Mutations in a minibinder designed against DinB

The target is damage-inducible protein DinB.

Target sequence: MTTTSDSGAEALREHLAMLARYNLWATRRLLDAVDAVPEADYRRDLGLYFRSIHGTLNHLLVAEHRLWSARFNDGTTPPMRLDEELESDRARLRQRLLDGAEAWLPLIAGWPAARFGGRLDYLRLAGGTVSLPFAATLAHVFNHATHHRGQISAALTTLGRPAPELDLVYLLQAEAVR

Starting binder sequence: SEYDELEREFVRELQKIAERARRSGSRDLRETVRIGLEELRRYRAAVEALLRAGTPESLREARAAANRMRMQLRFFLQ

In silico complex, binder last:
């Protein structure tokens, strides 16, 4: 039982580490494509859920690097709006997203194996504690980022720009050559 | 209306948070209430603008405000 749980927990760590590498890789590729977008189009309300490319990138900063980061690291949820403009400067927003995506890698490597088979506990804003499966909840963080990168990719196409190549398999192929 | 139902649900949940904040003295709960009140103000303003103008733009804004308020409420509770 315990030995099976330990090997299962290490398999979960390895899988989540792969998703985190993808999250960083995909974020960089998306942001490189976004770099070419004229400022007016970058901030324009394109009908996205968070209105603009800028708004959607700010939501990723809020959700991934403030809210979920605090939940995983501190067990707390900072009070804030989901549509908050946490960073108004385009270049700083870009760098903060890359730094945040990269920061997951040493966290995943450093957590005790038992966490991956266990639960994440945190305080909700309304009060009280939430308890969720740790590994599945971390997978949600990366899945959520993929969801919003897809929205931005579609916006790029609407603007007449090439879609960035974000298929996970491209990362896997690149890593296999090394 | 569905706007009225959403508003009542949001107010009901925000009132529960406010009572909890009052009893505990929690700074985070007080800040959550402040954020909720601001979101409620934005929602009411968008619905009022729809009722006054009735344009496709005002409808889009009211729908967007409703979506934000639903998402914000869920976020408070999860």
């Amino acid at each position: 039982m315990t030995t099976t749980s330990d090997s299962g927990a290490e398999a979960l760590r390895e899988h989540l580490a792969m998703l985190a590498r993808y999250n960083l890789w995909a974020t960089r590729r998306l942001l490189d494509a976004v770099d070419a977008v004229p400022e007016a189009d970058y901030r324009r309300d394109l009908g996205l859920y968070f209105r603009s490319i800028h708004g959607t990138l700010n939501h990723l900063l809020v959700a991934e690097h403030r809210l979920w980061s605090a939940r995983f690291n501190d067990g707390t949820t900072p009070p804030m709006r989901l549509d908050e403009e946490l960073e108004s400067d385009r270049a700083r927003l870009r760098q903060r997203l890359l730094d945040g995506a990269e920061a997951w890698l040493p966290l995943i490597a450093g957590w005790p194996a038992a966490r991956f088979g266990g639960r994440l506990d945190y305080l909700r804003l309304a009060g009280g504690t939430v308890s969720l499966p740790f590994a599945a909840t971390l997978a949600h963080v990366f899945n959520h980022a993929t969801h919003h990168r897809g929205q931005i990719s579609a916006a790029l196409t609407t603007l007449g720009r090439p879609a960035p190549e974000l298929d996970l398999v491209y990362l896997l192929q690149a890593e296999a050559v090394r | 209306s569905e706007y009225d139902e959403l508003e009542r649900e949001f107010v009901r949940e925000l009132q529960k948070i406010a009572e909890r904040a009052r009893r505990s003295g929690s700074r985070d709960l007080r800040e959550t209430v402040r954020i909720g009140l601001e979101e409620l103000r934005r929602y009411r303003a968008a619905v009022e603008a729809l009722l006054r103008a009735g344009t496709p733009e005002s409808l889009r804004e009211a729908r967007a405000a409703a979506n934000r308020m639903r998402m914000q409420l869920r976020f408070f509770l999860q």

All structures and binding changes come from a model's prediction of each variant's interface, not from measurement.

1. I17L+F76Q alters two residues of the starting design, the initial parent. Ile17 in helix 1 rests on target Ala126, while Phe76 in helix 3 lies against target Leu125 and forms backbone hydrogen bonds with both. Predicted binding is weaker. Leu17 still touches Ala126, but Gln76 loses the bond to Leu125. A polar side chain may suit this nonpolar loop less, though either mutation could be responsible.

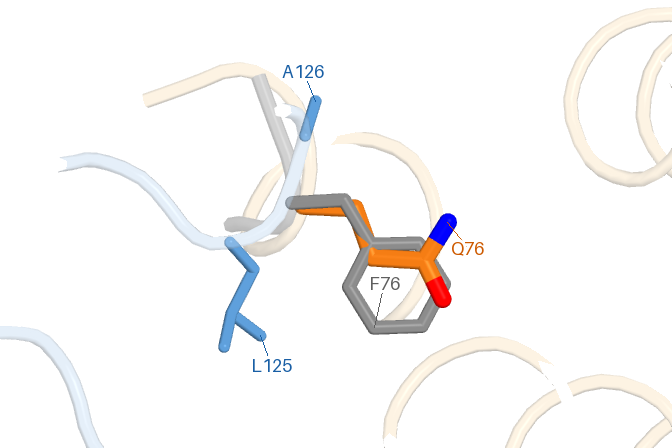
F76Q beside target Leu125 and Ala126, with the old side chain gray, the new one orange and target residues blue. These views use one predicted model apiece and draw its polar contacts as dashes; the text counts only contacts that most of the models share.

2. Q78A shortens the binder's last residue, which only grazes target Arg71, Tyr122, Arg124 and Val130. Computed binding is about the same, and the parent stays. Ala78 hydrogen-bonds to Tyr122 through its backbone, suggesting that the side chain matters little.

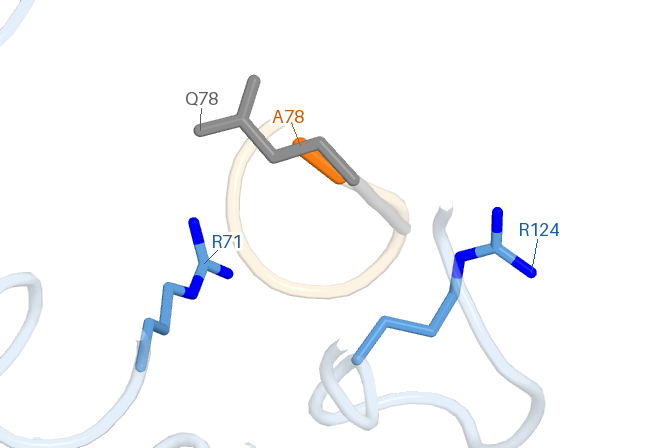
Q78A with target Arg71 and Arg124.

3. M71L replaces a helix 3 methionine nestled against target Tyr49, Phe50 and Leu82. The mutation is expected to make little difference and is not kept. Leu71 misses Phe50 but reaches the other two, probably preserving enough hydrophobic contact.

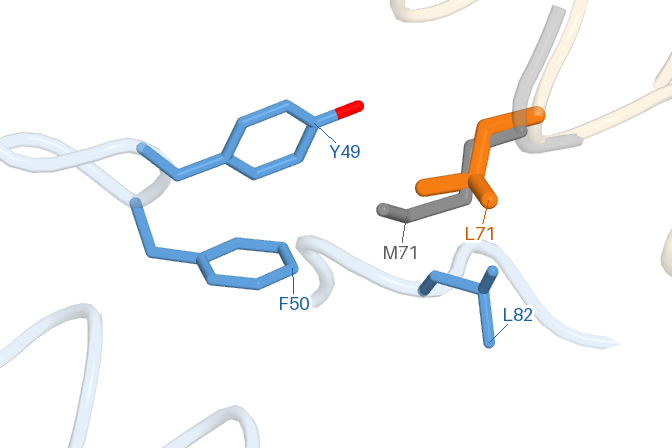
M71L with target Tyr49, Phe50 and Leu82.

4. E39I removes a helix 2 glutamate near the similarly charged target Asp83. The result is a large predicted loss. Ile39 leans on target Arg81, while binder Asp28, Leu29 and Thr32 lose their respective contacts with target Pro79, Ala126 and Leu125. The helix may sit differently, outweighing any relief of repulsion.

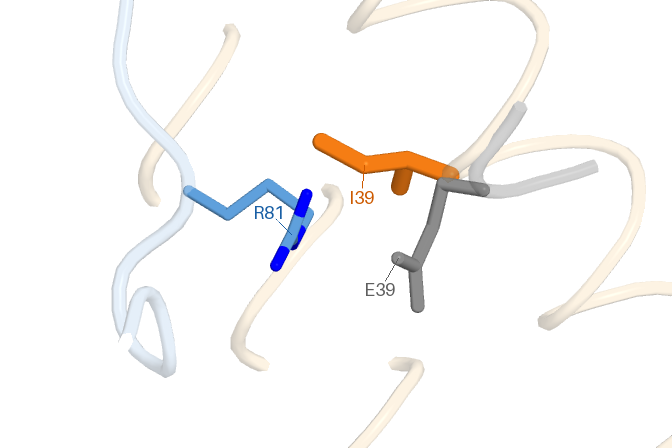
E39I with target Arg81.

5. E61F+F75V changes helix 3. Glu61 forms a salt bridge with target Arg51 near target Asp45, and Phe75 sits among target Leu67, Thr77, Leu82 and Leu125. Predicted binding hardly changes, and the parent remains. Phe61 finds no stable partner, while Val75 touches target Met80 and Leu82. A smaller hydrophobic residue may suffice at 75, although the mutations could offset each other.

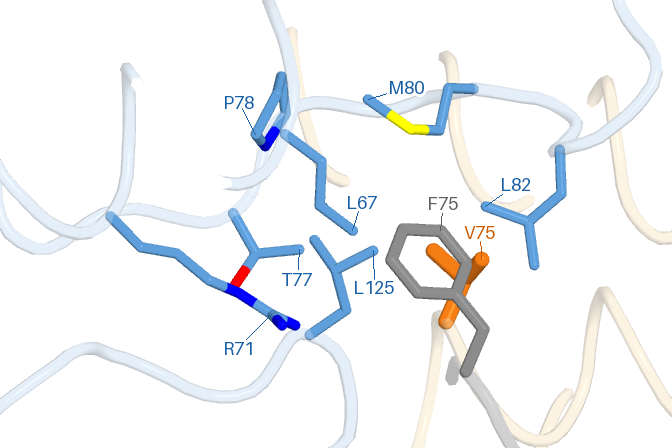
F75V with target residues including Leu67, Met80, Leu82 and Leu125.

6. D28N neutralizes a helix 2 aspartate resting on target Pro79. The mutant is predicted to bind about as well as the parent and is set aside. Asn28 makes the same contact, which apparently needs no charge.

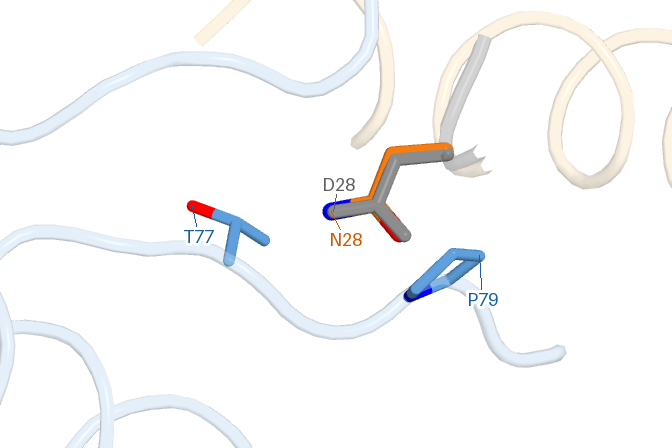
D28N with target Thr77 and Pro79.

7. F75K puts a charge where binder Phe75 meets target Leu67, Thr77, Leu82 and Leu125. Computed binding goes down sharply. Lys75 retains only Leu82, and binder Leu29 and Thr32 lose their hold on target Ala126 and Leu125. Burying a charge among leucines is probably costly.

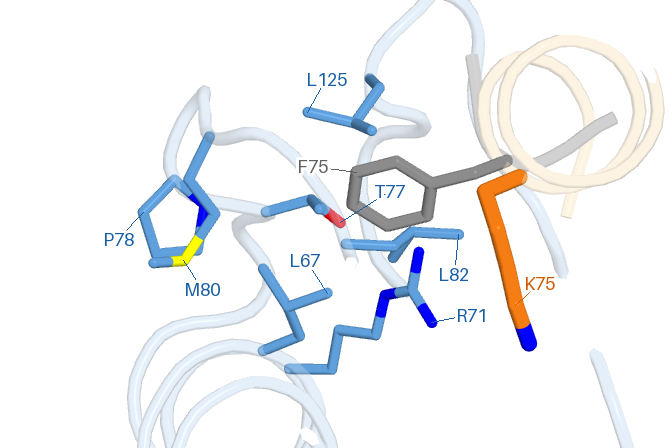
F75K with target residues including Leu67, Thr77, Leu82 and Leu125.

8. L29Q+Q72N changes Leu29 in helix 2, which touches target Ala126, and Gln72 in helix 3, which hydrogen-bonds to the backbone of target Met80 and Leu82. This mutant is predicted to bind better and becomes the parent. Gln29 makes only glancing contact. Asn72 keeps the Leu82 bond, adds one to target Asp83 and lies against target Arg81, which now forms a salt bridge with binder Glu39. The shorter amide may fit this loop better, but neither mutation is tested alone.

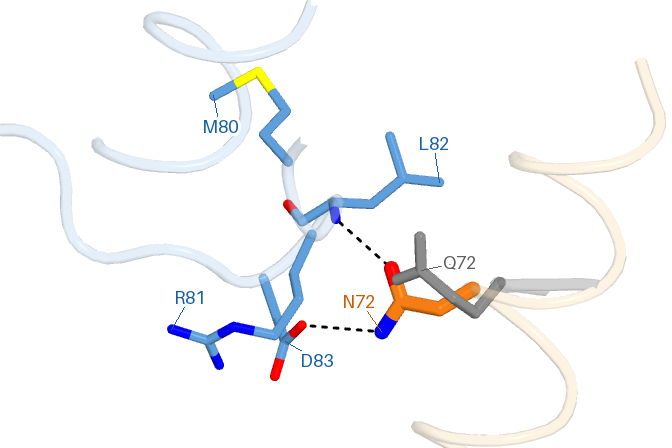
Q72N with target Met80, Arg81, Leu82 and Asp83.

9. I17V+L77Q alters binder Ile17, against target Ala126, and Leu77, whose backbone at the end of helix 3 hydrogen-bonds to target Arg124. Predicted binding is much weaker. Val17 keeps its contact, but Gln77 loses the bond, and binder Arg68 loses its salt bridge to target Asp83. Leucine may help position the helix end, though the smaller Val17 could also contribute.

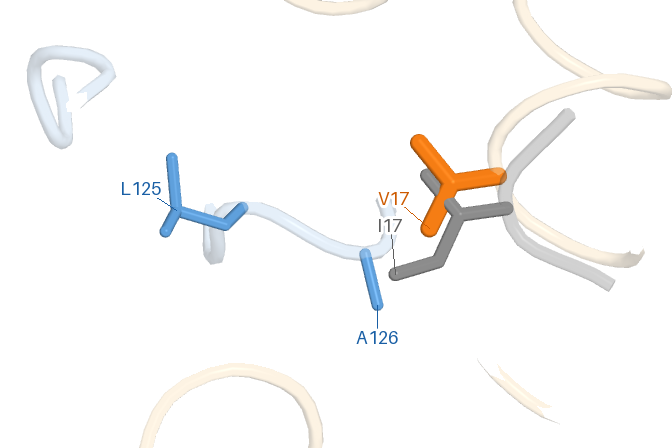
I17V with target Leu125 and Ala126.

10. D28F+N72Y places aromatic rings at binder Asp28, beside target Pro79, and binder Asn72, which engages target Arg81, Leu82 and Asp83. The pair is expected to hurt binding. Phe28 still meets Pro79, and Tyr72 keeps the hydrogen bond to Leu82 but not that to Asp83. Tyrosine may be too bulky here, although its effect cannot be separated from that of Phe28.

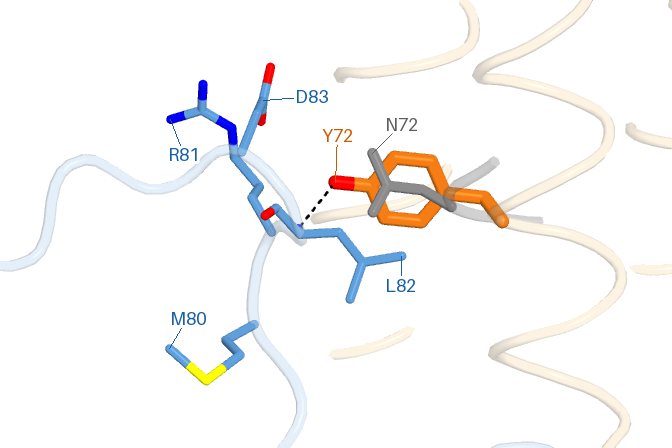
N72Y with target Met80, Arg81, Leu82 and Asp83.

11. L77F enlarges the binder leucine whose backbone bonds to target Arg124. Computed binding goes down. Phe77 settles against target Ala126, and the Arg124 bond passes to binder Gln78. Binder Arg68 and Met71 no longer press against target Asp83, so the ring may shift helix 3.

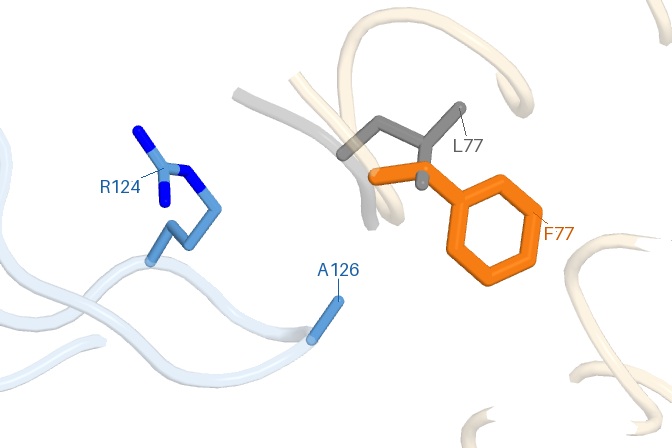
L77F with target Arg124 and Ala126.

12. A64Y enlarges a helix 3 alanine that scarcely reaches target Arg51. This brings a predicted gain, and the mutant becomes the parent. Tyr64 lies against Arg51, plausibly offering the arginine a broad aromatic surface that alanine lacks. The gain comes even though binder Glu39 loses its salt bridge to target Arg81.

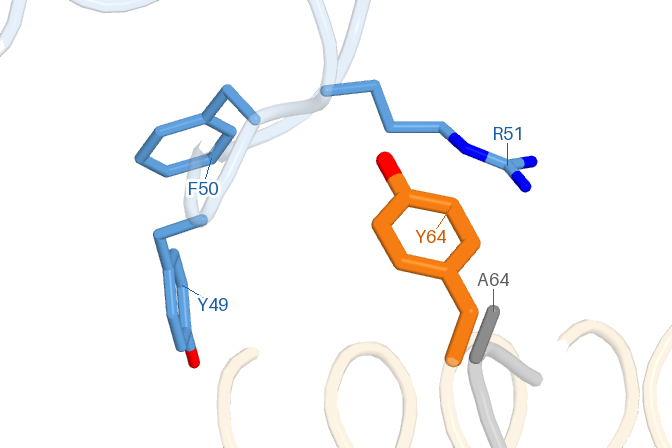
A64Y with target Tyr49, Phe50 and Arg51.

13. F75L+L77F exchanges two binder side chains. Phe75 now contacts target Leu67, Thr77, Met80, Leu82 and Leu125, and the Leu77 backbone bonds to target Arg124. The mutant is predicted to bind worse. Leu75 keeps all its partners except Thr77, while Phe77 retains the bond and adds target Ala126. Binder Met71 and Asn72 lose contacts with target Asp83, which may explain the decline.

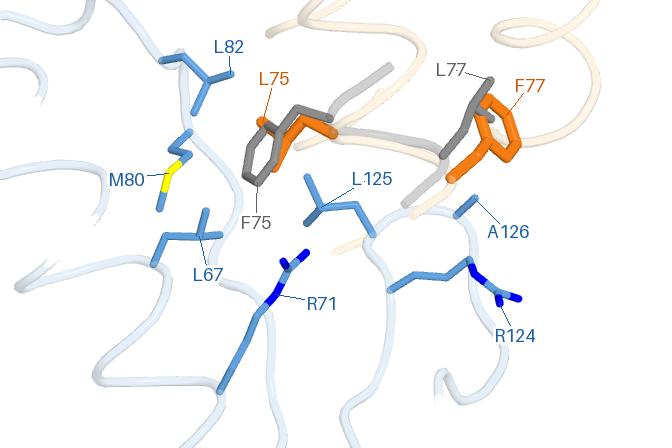
F75L+L77F with target residues including Leu67, Leu82, Arg124 and Ala126.

14. F76L+L77F changes binder Phe76, which touches target Leu125 and bonds to the backbone of target Ala126, and again replaces Leu77, the partner of target Arg124. A predicted loss follows. Both new residues merely brush the target, and their backbone hydrogen bonds disappear. The original side chains probably help hold this stretch of backbone in place.

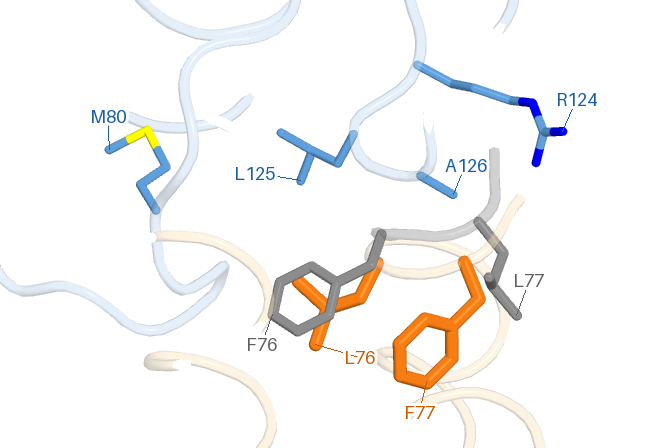
F76L+L77F with target Met80, Arg124, Leu125 and Ala126.

15. M69T replaces a helix 3 methionine with no consistent target contact. Predicted binding is weaker. Thr69 has no partner either, so direct contacts do not explain the result. Neighboring binder Arg68 trades its salt bridge with target Asp83 for contacts with target Tyr49. Threonine, a poorer helix former, may act indirectly by disturbing the helix.

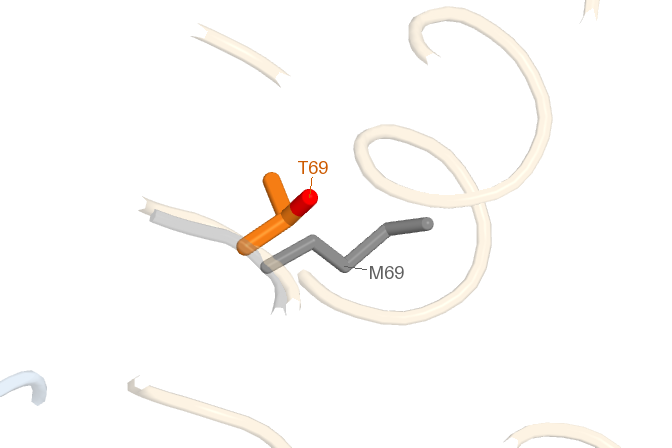
M69T, with no target residue near enough to show.

16. F75L alone trims the binder ring surrounded by target Leu67, Thr77, Met80, Leu82 and Leu125. Computed binding is essentially unchanged, and the parent stays. Leu75 keeps the contacts with the leucines and methionine, so an aromatic ring seems unnecessary. This points to L77F as the likely liability in mutant 13.

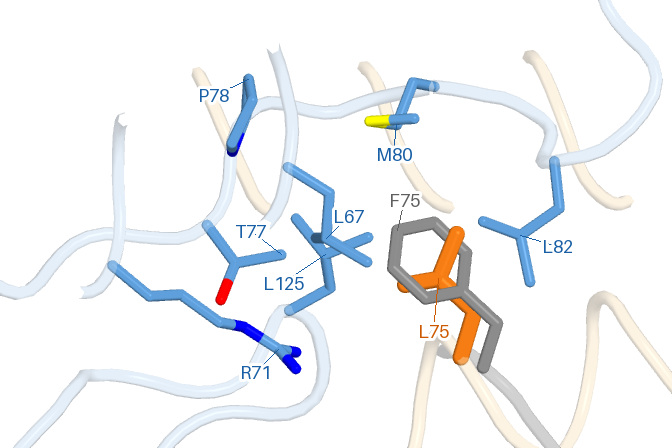
F75L with target residues including Leu67, Met80, Leu82 and Leu125.

17. R68L+N72D changes binder Arg68, which pairs with target Asp83 but lies near the positive target Arg51, and binder Asn72, which contacts target Arg81, Leu82 and Asp83. The pair is expected neither to help nor to hurt, and is not kept. Leu68 touches Asp83, and Asp72 retains only the Leu82 backbone bond. A new hydrogen bond from binder Tyr64 to Asp83, along with less repulsion from Arg51, may compensate.

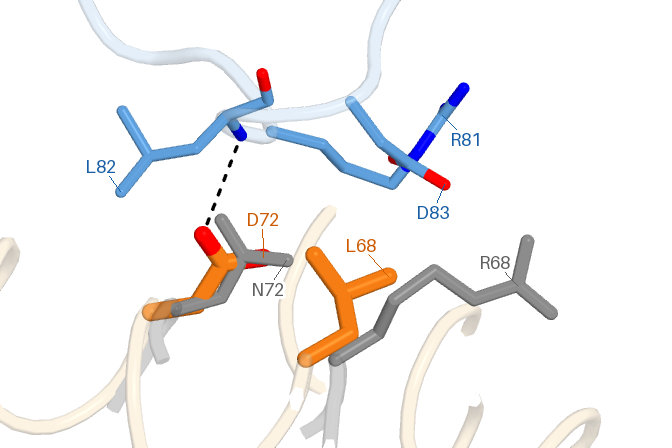
R68L+N72D with target Arg81, Leu82 and Asp83.

18. E39A truncates the binder glutamate near target Asp83. Computed binding goes down, and Ala39 has no lasting target contact. As with E39I, removing the apparent repulsion brings no benefit. Glu39 pairs with target Arg81 in several other mutants, though not in this parent, so its charge may be useful overall.

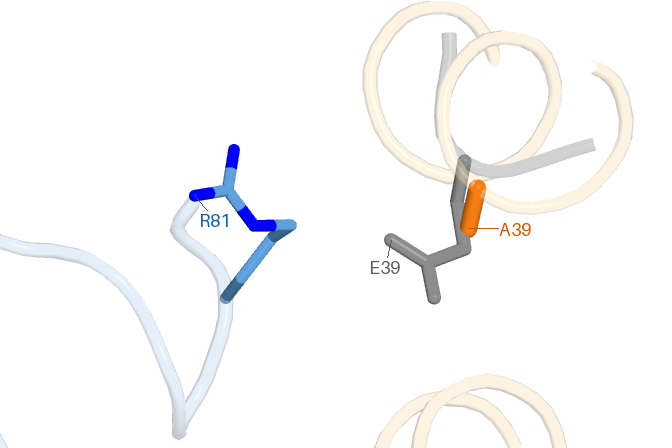
E39A with target Arg81.

The best design is mutant 12, which carries L29Q+A64Y+Q72N. It is predicted to bind much better than the starting design, and its interface is modelled with confidence.

Final binder sequence: SEYDELEREFVRELQKIAERARRSGSRDQRETVRIGLEELRRYRAAVEALLRAGTPESLREARYAANRMRMNLRFFLQ

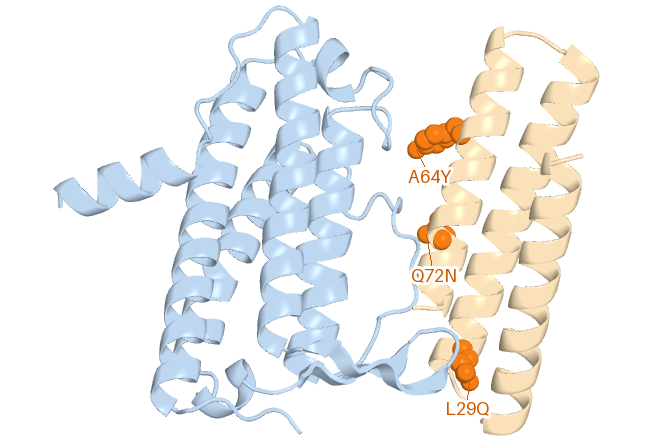
The final complex, with the target pale blue, the binder pale orange and side chains that differ from the start as orange spheres.

The predictions favor an interface carried mainly by binder helix 3. They prefer tyrosine to alanine at 64, against target Arg51. Position 71 suits methionine or leucine beside target Tyr49 and Leu82, and position 75 suits phenylalanine or leucine in the hydrophobic patch of target Leu67, Met80, Leu82 and Leu125. At 72, a short polar side chain that bonds to the target Leu82 backbone appears suitable, although the predicted gain with asparagine comes only alongside Gln29. Binder Phe76 and Leu77 are worth retaining, probably because they position backbone hydrogen bonds to target Ala126 and Arg124. From the other helices, binder Ile17 and Arg20 contact target Ala126, while binder Thr32 and Ile35 rest on target Leu125 and the Pro79 loop.

The predictions disfavor lysine at 75, phenylalanine at 77, and isoleucine or alanine in place of Glu39. Paired mutations also cast doubt on tyrosine at 72, glutamine at 76 or 77, and replacements of Ile17. Finally, they favor keeping binder Met69 over threonine, a sign that a residue can matter without touching the target.